User: The target is an unannotated protein from a freshwater metagenome, possibly a single domain of it.

Target sequence: MRVPIVIRSGLLLGGFSLITLTGCSSSSSEDCSVPVREELDPSHLLHITDPSIAVYKSDPPTSGAHLATSAPAGLVRAALLPAIQVTILERGDVLVQYRDPADLPALEGVVSNRVVVAPQPSLTARAVVTAWTYKLTCKAIDIEAITSFADAHAGKVQEH

Starting minibinder: QAFAEFFRAFKNEDFMEILRKLENNPDRDEIREALSAFVADFSIETLELILQYLYYLIQKNKLDEDSVLWYIFRQLMEILKERRRRRRQQQQ

Predicted complex (target, then binder):
């Protein structure tokens, strides 16, 4: 006769019942979504010379046609064209875009060599954080969620 | 030279034959081989120009992702990817 494993575990570890949340109900905050993986855009390897011809499946975009030239780094004070946004992501950076100018002071601290911060007044959410094929949507600023996303995705160099 | 190669690609009877094969025969592996042969003598730079123009046409005409031109675009992108990989390996 075999004693149930549950009896050994459950009875001995009364203080560990909180681990029963194995669904990792962890991730999404009330202010930000769970990060969403988006389908790789069929144009993802294409360099374009005219950013105005680019059309993307999502807004903000997470992959697709991009420029071969450099794109801004660090703190940017003007809205970025979609093709510039994708160029930033293709180089392996994380892009934090915020709708409301009042949110900038809270976001200045996330700027790094791998994290670009820029305004985007057209957003319906307060902030949207993108990396190549990933998107985090925030209805309010959550620095821990934004930083966790950036740590997970920054430095993923895309093949040309 | 890349512009001359570019214009030849869109006037080439072999390219029109590939389009006809797609409409009459859904064997996608055969079409990929035909596309590879069609562009075999083009430089990477010429292939990039062809793809950029094809992308413009697809987006200007709002073609569905299941269209013939989107299919050709995706196949040529895969060919470009492989040629870029080979170029990188040869330069090491």
């Amino acid at each position: 006769m075999r004693v149930p494993i549950v009896i050994r575990s459950g009875l001995l570890l009364g203080g560990f019942s909180l681990i029963t949340l194995t669904g990792c109900s962890s991730s999404s905050s009330e202010d930000c979504s769970v990060p969403v993986r988006e389908e790789l855009d069929p144009s993802h390897l294409l360099h374009i010379t005219d950013p105005s011809i680019a059309v993307y499946k999502s807004d903000p975009p997470t992959s697709g046609a991009h420029l071969a030239t450099s794109a801004p780094a660090g703190l940017v004070r003007a809205a970025l064209l979609p093709a510039i946004q994708v160029t930033i992501l293709e180089r392996g950076d994380v892009l934090v875009q915020y709708r409301d100018p009042a949110d900038l002071p809270a976001l200045e601290g996330v700027v790094s060599n791998r994290v670009v911060v820029a305004p985007q007044p057209s957003l319906t959410a307060r902030a949207v954080v993108t990396a190549w094929t990933y998107k985090l949507t925030c209805k309010a600023i959550d620095i821990e969620a934004i930083t966790s996303f950036a740590d997970a995705h920054a430095g993923k160099v895309q093949e040309h | 030279q890349a512009f001359a190669e570019f214009f030849r690609a869109f006037k080439n009877e072999d390219f029109m034959e590939i389009l006809r094969k797609l409409e009459n025969n859904p064997d996608r592996d055969e079409i990929r081989e035909a596309l590879s042969a069609f562009v075999a003598d083009f430089s990477i730079e010429t292939l990039e120009l062809i793809l950029q123009y094809l992308y413009y046409l697809i987006q200007k005409n709002k073609l569905d992702e299941d269209s013939v031109l989107w299919y050709i675009f995706r196949q040529l992108m895969e060919i470009l990817k492989e040629r870029r990989r080979r170029r990188r390996q040869q330069q090491q």

Model: All structures and outcomes here come from computer predictions, with no experimental measurement behind them.

User: The binder's M77 rests against the target's L45 and L46. What does M77F do?

Model: It is strongly disfavored by the calculation. The binder can no longer be placed reliably, so there are no new contacts to read. A rigid ring may fit these leucines less well than flexible methionine.

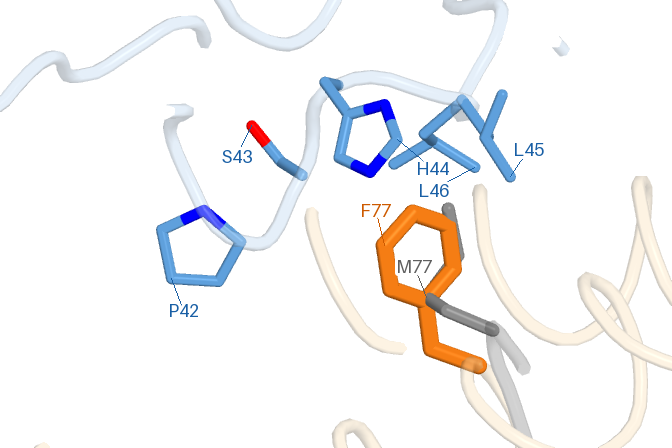
M77F near target P42, L45 and L46, with the old side chain gray, the new one orange and target residues blue. Each close-up shows one of several predicted models, with close polar atoms joined by dashes; the text counts only contacts that most of the models share.

User: Q52, in binder helix 4, touches target I48 and hydrogen-bonds to the side chain and backbone of T49. What about Q52E?

Model: The modelled interface improves, and this design becomes the parent sequence. E52 keeps those interactions, adds a hydrogen bond to the target's D50 backbone, and nestles against T49 and I53. A carboxylate accepts hydrogen bonds well, which probably suits the backbone NH groups of this loop.

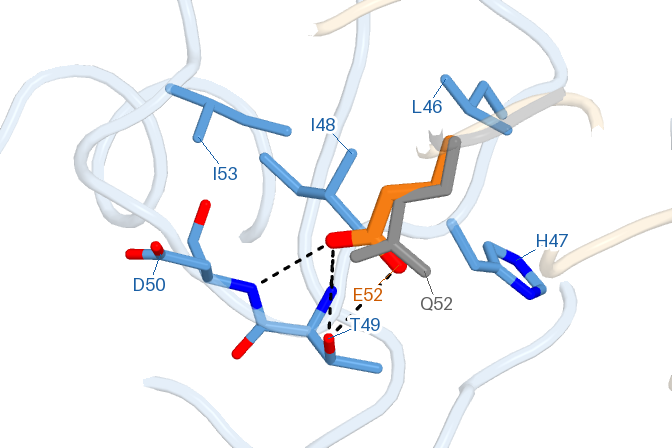
Q52E beside target I48, T49, D50 and I53, with the old binder overlaid on the new pose.

User: F38, in binder helix 3, has no lasting contact with the target. Does F38A matter?

Model: The calculation is essentially indifferent, and the parent sequence stays. A38 makes no steady contact either, which likely explains it.

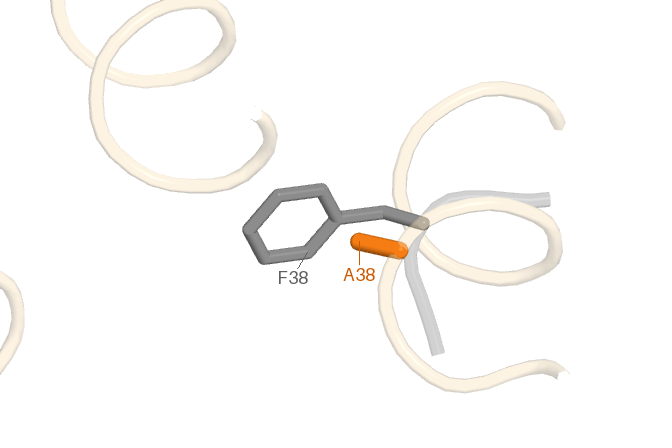
F38A, with no target residue near enough to draw.

User: Suppose E52H, Q59V and M77W go in together. E52 holds the target's I48–I53 loop, Q59 touches its V55, and M77 its L45 and L46.

Model: The modelled interface deteriorates sharply, leaving no trustworthy placement. Histidine removes the carboxylate and tryptophan again puts a ring at 77. Either could be costly, but the mutations' effects cannot be separated.

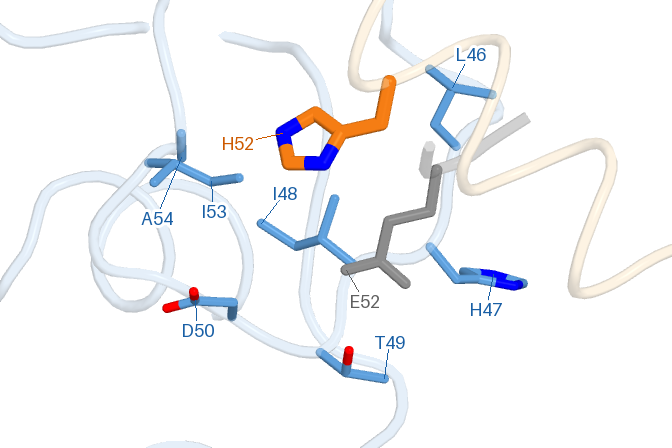
E52H near target I48, T49, D50 and I53.

User: How does M77K alone fare, replacing the methionine against target L45 and L46?

Model: The calculation disfavors it heavily. K77 still touches L45 and hydrogen-bonds to the target's P42 backbone, but loses L46. Together with M77F, this suggests the site needs a side chain that is both flexible and nonpolar.

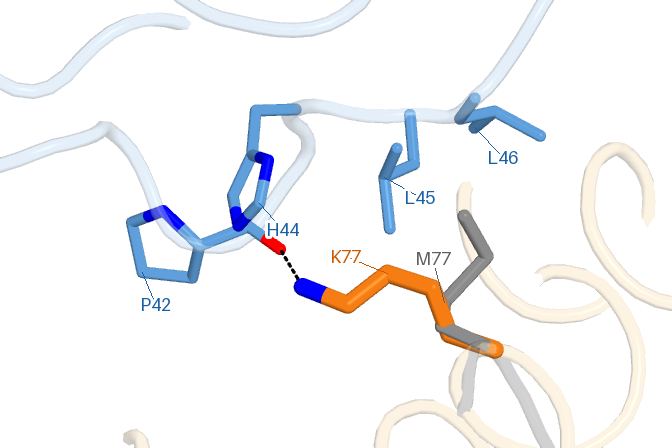
M77K beside target P42, L45 and L46.

User: The binder's F73 lies against target S43 and L46. What happens with F73E?

Model: The modelled interface deteriorates badly, and no dependable pose emerges. Glutamate removes a broad nonpolar surface and would put a charge next to L46, probably a poor exchange.

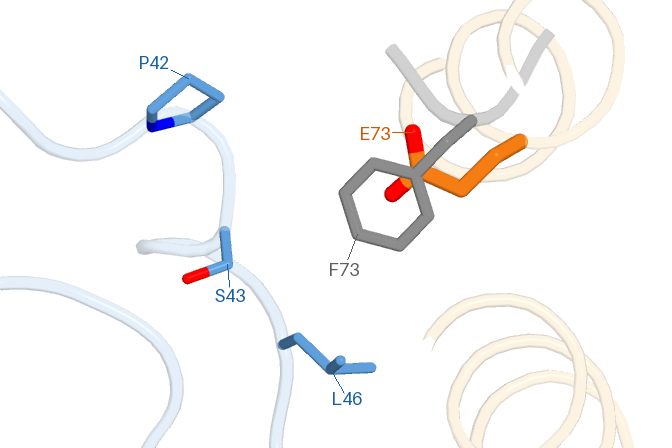
F73E near target P42, S43 and L46.

User: Consider E52R, Q59N and F73V. The old residues meet the target's I48–I53 loop, V55, and S43 and L46, respectively.

Model: This design is disfavored by the calculation. R52 still touches I48 and T49, but trades the T49 and D50 hydrogen bonds for one to the target's H47 backbone. N59 keeps V55 and bonds to the I53 backbone, while V73 has no steady contact. Binder Y55 and M77 pick up target I48 and S43. The losses at 52 and 73 plausibly outweigh the gains, though neither is isolated.

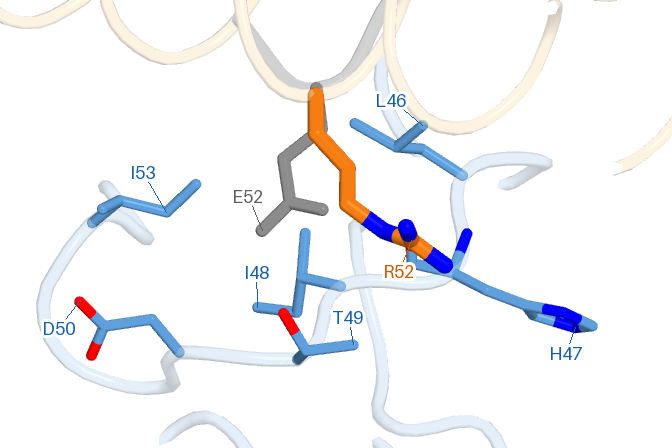
E52R among target H47, I48, T49 and D50.

User: And Q59A by itself, where the glutamine touches target V55?

Model: The modelled interface deteriorates. A59 still touches V55, and binder Y55 gains target I48, so the contacts don't explain the decline. Perhaps alanine covers less of the valine.

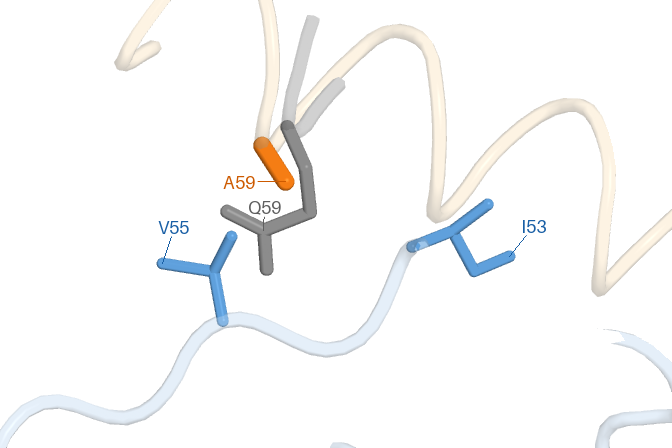
Q59A beside target I53 and V55.

User: What about R8A, L51G and K81R? R8 has no steady target contact, L51 only grazes target L46, and K81 leans on target L45.

Model: The combination is favored by the calculation and becomes the parent sequence. Each new residue has much the same contacts as the old one. Elsewhere, however, binder E48 now touches and hydrogen-bonds to target H47. That may account for the gain, but no single mutation can be credited.

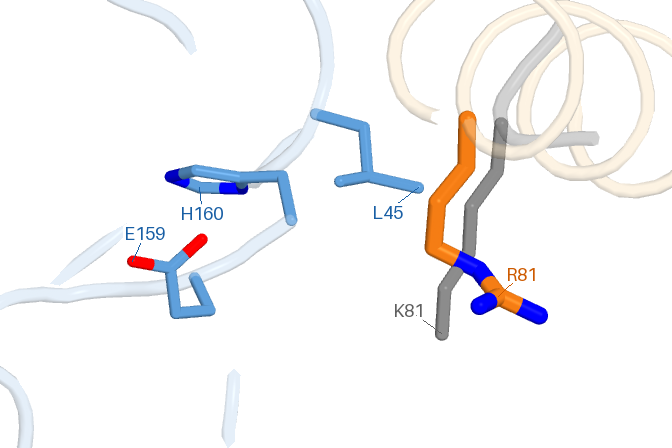
K81R near target L45, E159 and H160.

User: In this parent sequence, E48 bonds to target H47, E52 to T49 and D50, and E65 forms a salt bridge with target K57. What follows from E48H, E52T and E65L?

Model: The modelled interface deteriorates greatly. H48 bonds to the target's L45 backbone instead, T52 only brushes L46 and H47, and L65 has no steady partner. Binder R84 also loses its hydrogen bonds to L45 and H47. New contacts with target P42 and L45 apparently cannot replace this polar network, although the blame cannot be apportioned.

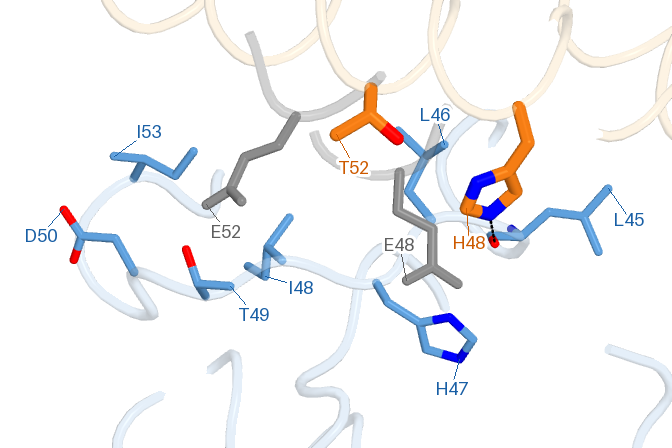
E52T and E48H along target residues L45 to D50.

User: Q1, at the binder's tip, has no regular target partner. Does Q1M change anything?

Model: The modelled interface is about the same, presumably because M1 finds no partner either. The mutation is not kept.

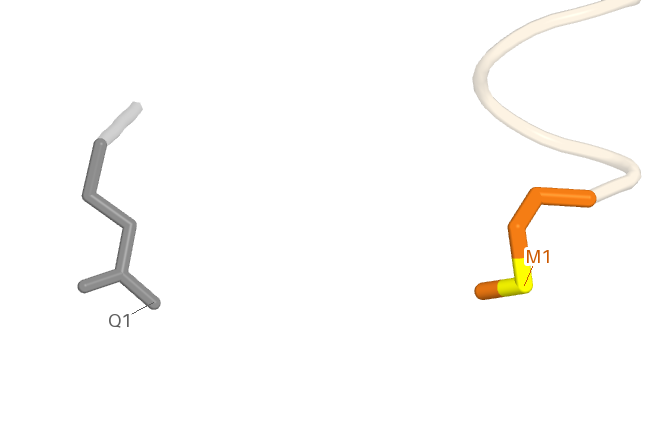
Q1M, with the old binder overlaid on the new pose and no target residue close enough to show.

User: R81 rests on target L45. What if R81K restores the lysine?

Model: It is neither favored nor disfavored, so R81 stays. K81 touches L45 too, and either long side chain probably serves. This suggests the earlier gain owes more to R8A, L51G or both.

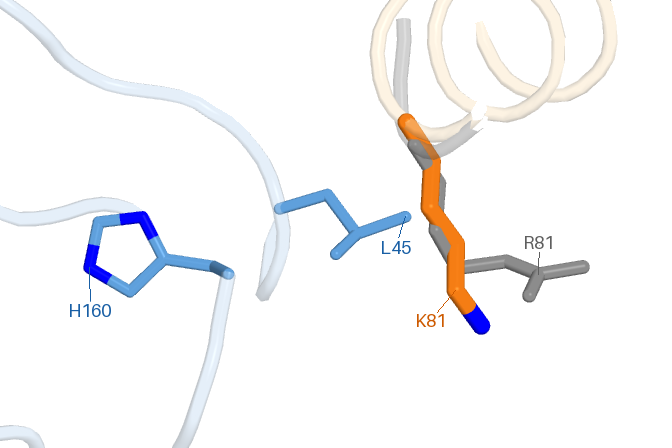
R81K beside target L45 and H160.

User: The binder's R84 hydrogen-bonds to target H47 and the L45 backbone. How does R84I do?

Model: The calculation disfavors it. I84 merely skims target H160, and binder E48 no longer nestles against H47, though binder R74 gains target P42. Isoleucine's side chain cannot form hydrogen bonds, the likely cause.

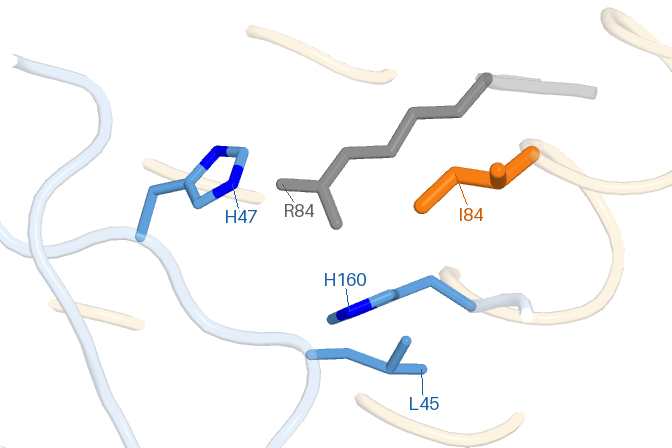
R84I near target L45, H47 and H160.

User: Returning to Q59 and its contact with target V55, what does Q59L do?

Model: The modelled interface holds about level, and the parent sequence keeps Q59. L59 touches V55, and binder R84 adds contact with target H47. Since leucine is tolerated and alanine is disfavored, size seems to matter more here than polarity.

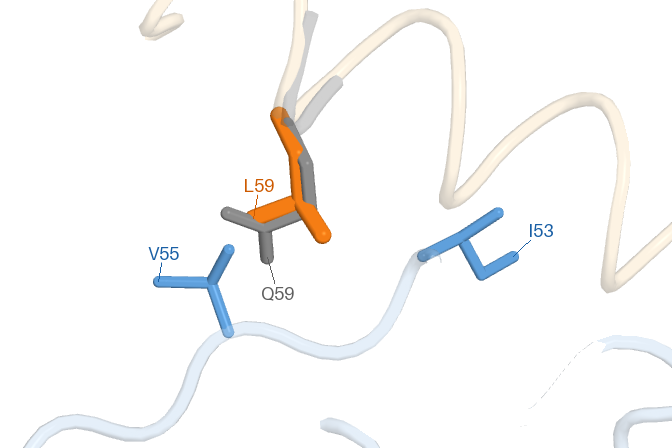
Q59L beside target I53 and V55.

User: Take E48K, F73L and R84F. E48 bonds to target H47, F73 covers S43 and L46, and R84 bonds to L45 and H47.

Model: They are strongly disfavored by the calculation. K48 makes only glancing contacts, L73 retains just L46, and F84 lies against L45 without hydrogen bonding. Binder E52 shifts toward target L46 and H47, giving up I48 and its T49 bonds. Losing the original H47 bonds may let the binder slip, but the individual effects are unresolved.

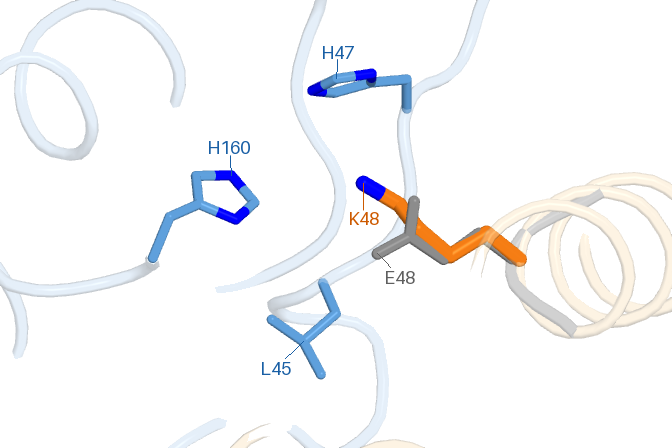
E48K near target L45, H47 and H160, with the old binder overlaid on the new pose.

User: What about E48L alone, at the glutamate that touches and bonds to target H47?

Model: The modelled interface deteriorates severely. L48 leaves H47 and only grazes target L45 and L46. Binder E52 again loses I48 and its T49 bonds, while F73 and R74 gain target P42. E48 therefore seems to help align helix 4 with the target loop, consistent with the designs containing H48 and K48.

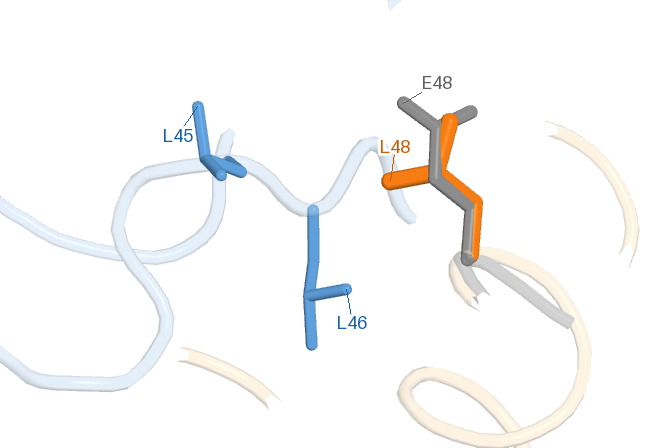
E48L near target L45 and L46, with the old binder overlaid on the new pose.

User: E52 touches target I48, T49 and I53 and bonds to T49 and D50. What is the effect of E52Y?

Model: The calculation disfavors it by a wide margin. Y52 contacts target L46, I48 and A65 and bonds to the V55 backbone. The binder's Y55 leaves L46, I53 and A54 for target D41 and P42. The new ring appears to take over Y55's site while abandoning the T49 and D50 bonds.

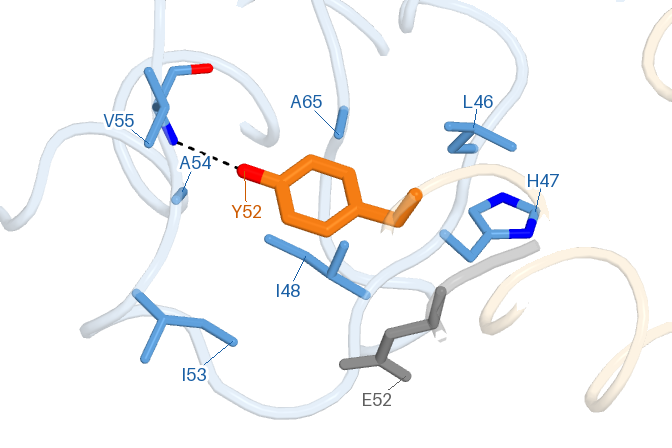
E52Y among target L46, I48, I53, V55 and A65.

User: Which design is best overall, and what does this target want?

Model: The best carries R8A, L51G, Q52E and K81R. The calculation strongly favors it over the start, and its interface is predicted with confidence.

Final sequence: QAFAEFFAAFKNEDFMEILRKLENNPDRDEIREALSAFVADFSIETLELIGEYLYYLIQKNKLDEDSVLWYIFRQLMEILRERRRRRRQQQQ

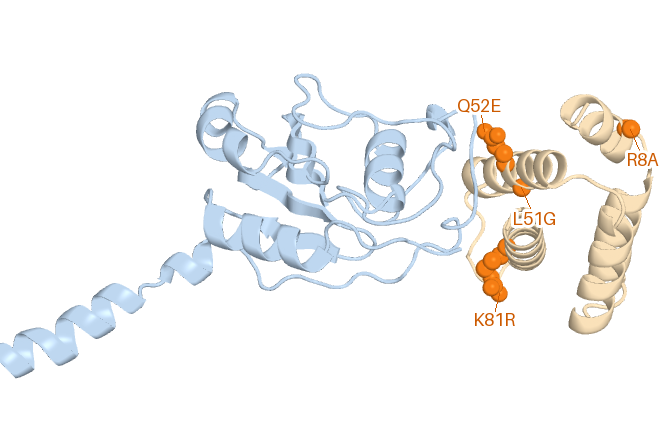
The final complex, with the target pale blue, the binder pale orange and side chains that differ from the start as orange spheres.

The predictions favor nonpolar contact with the target's P42–L46 stretch, flanked by hydrogen bonds, mainly from binder helices 4 and 5. Flexible M77 covers L45 and L46, and aromatic F73 covers S43 and L46. For hydrogen bonding, they favor glutamate at 52 for T49 and D50, glutamate at 48 for H47, and arginine at 84 for H47 and the L45 backbone.

Position 59 accepts glutamine or leucine against target V55, and 81 accepts lysine or arginine against L45. Binder Y55, Y56 and W70 add aromatic contacts and E65 pairs with target K57, though none is mutated alone.

The predictions argue against a ring or positive charge at 77, an acid at 73, tyrosine at 52, alanine at 59, and nonpolar replacements for the hydrogen-bonding side chains at 48 and 84.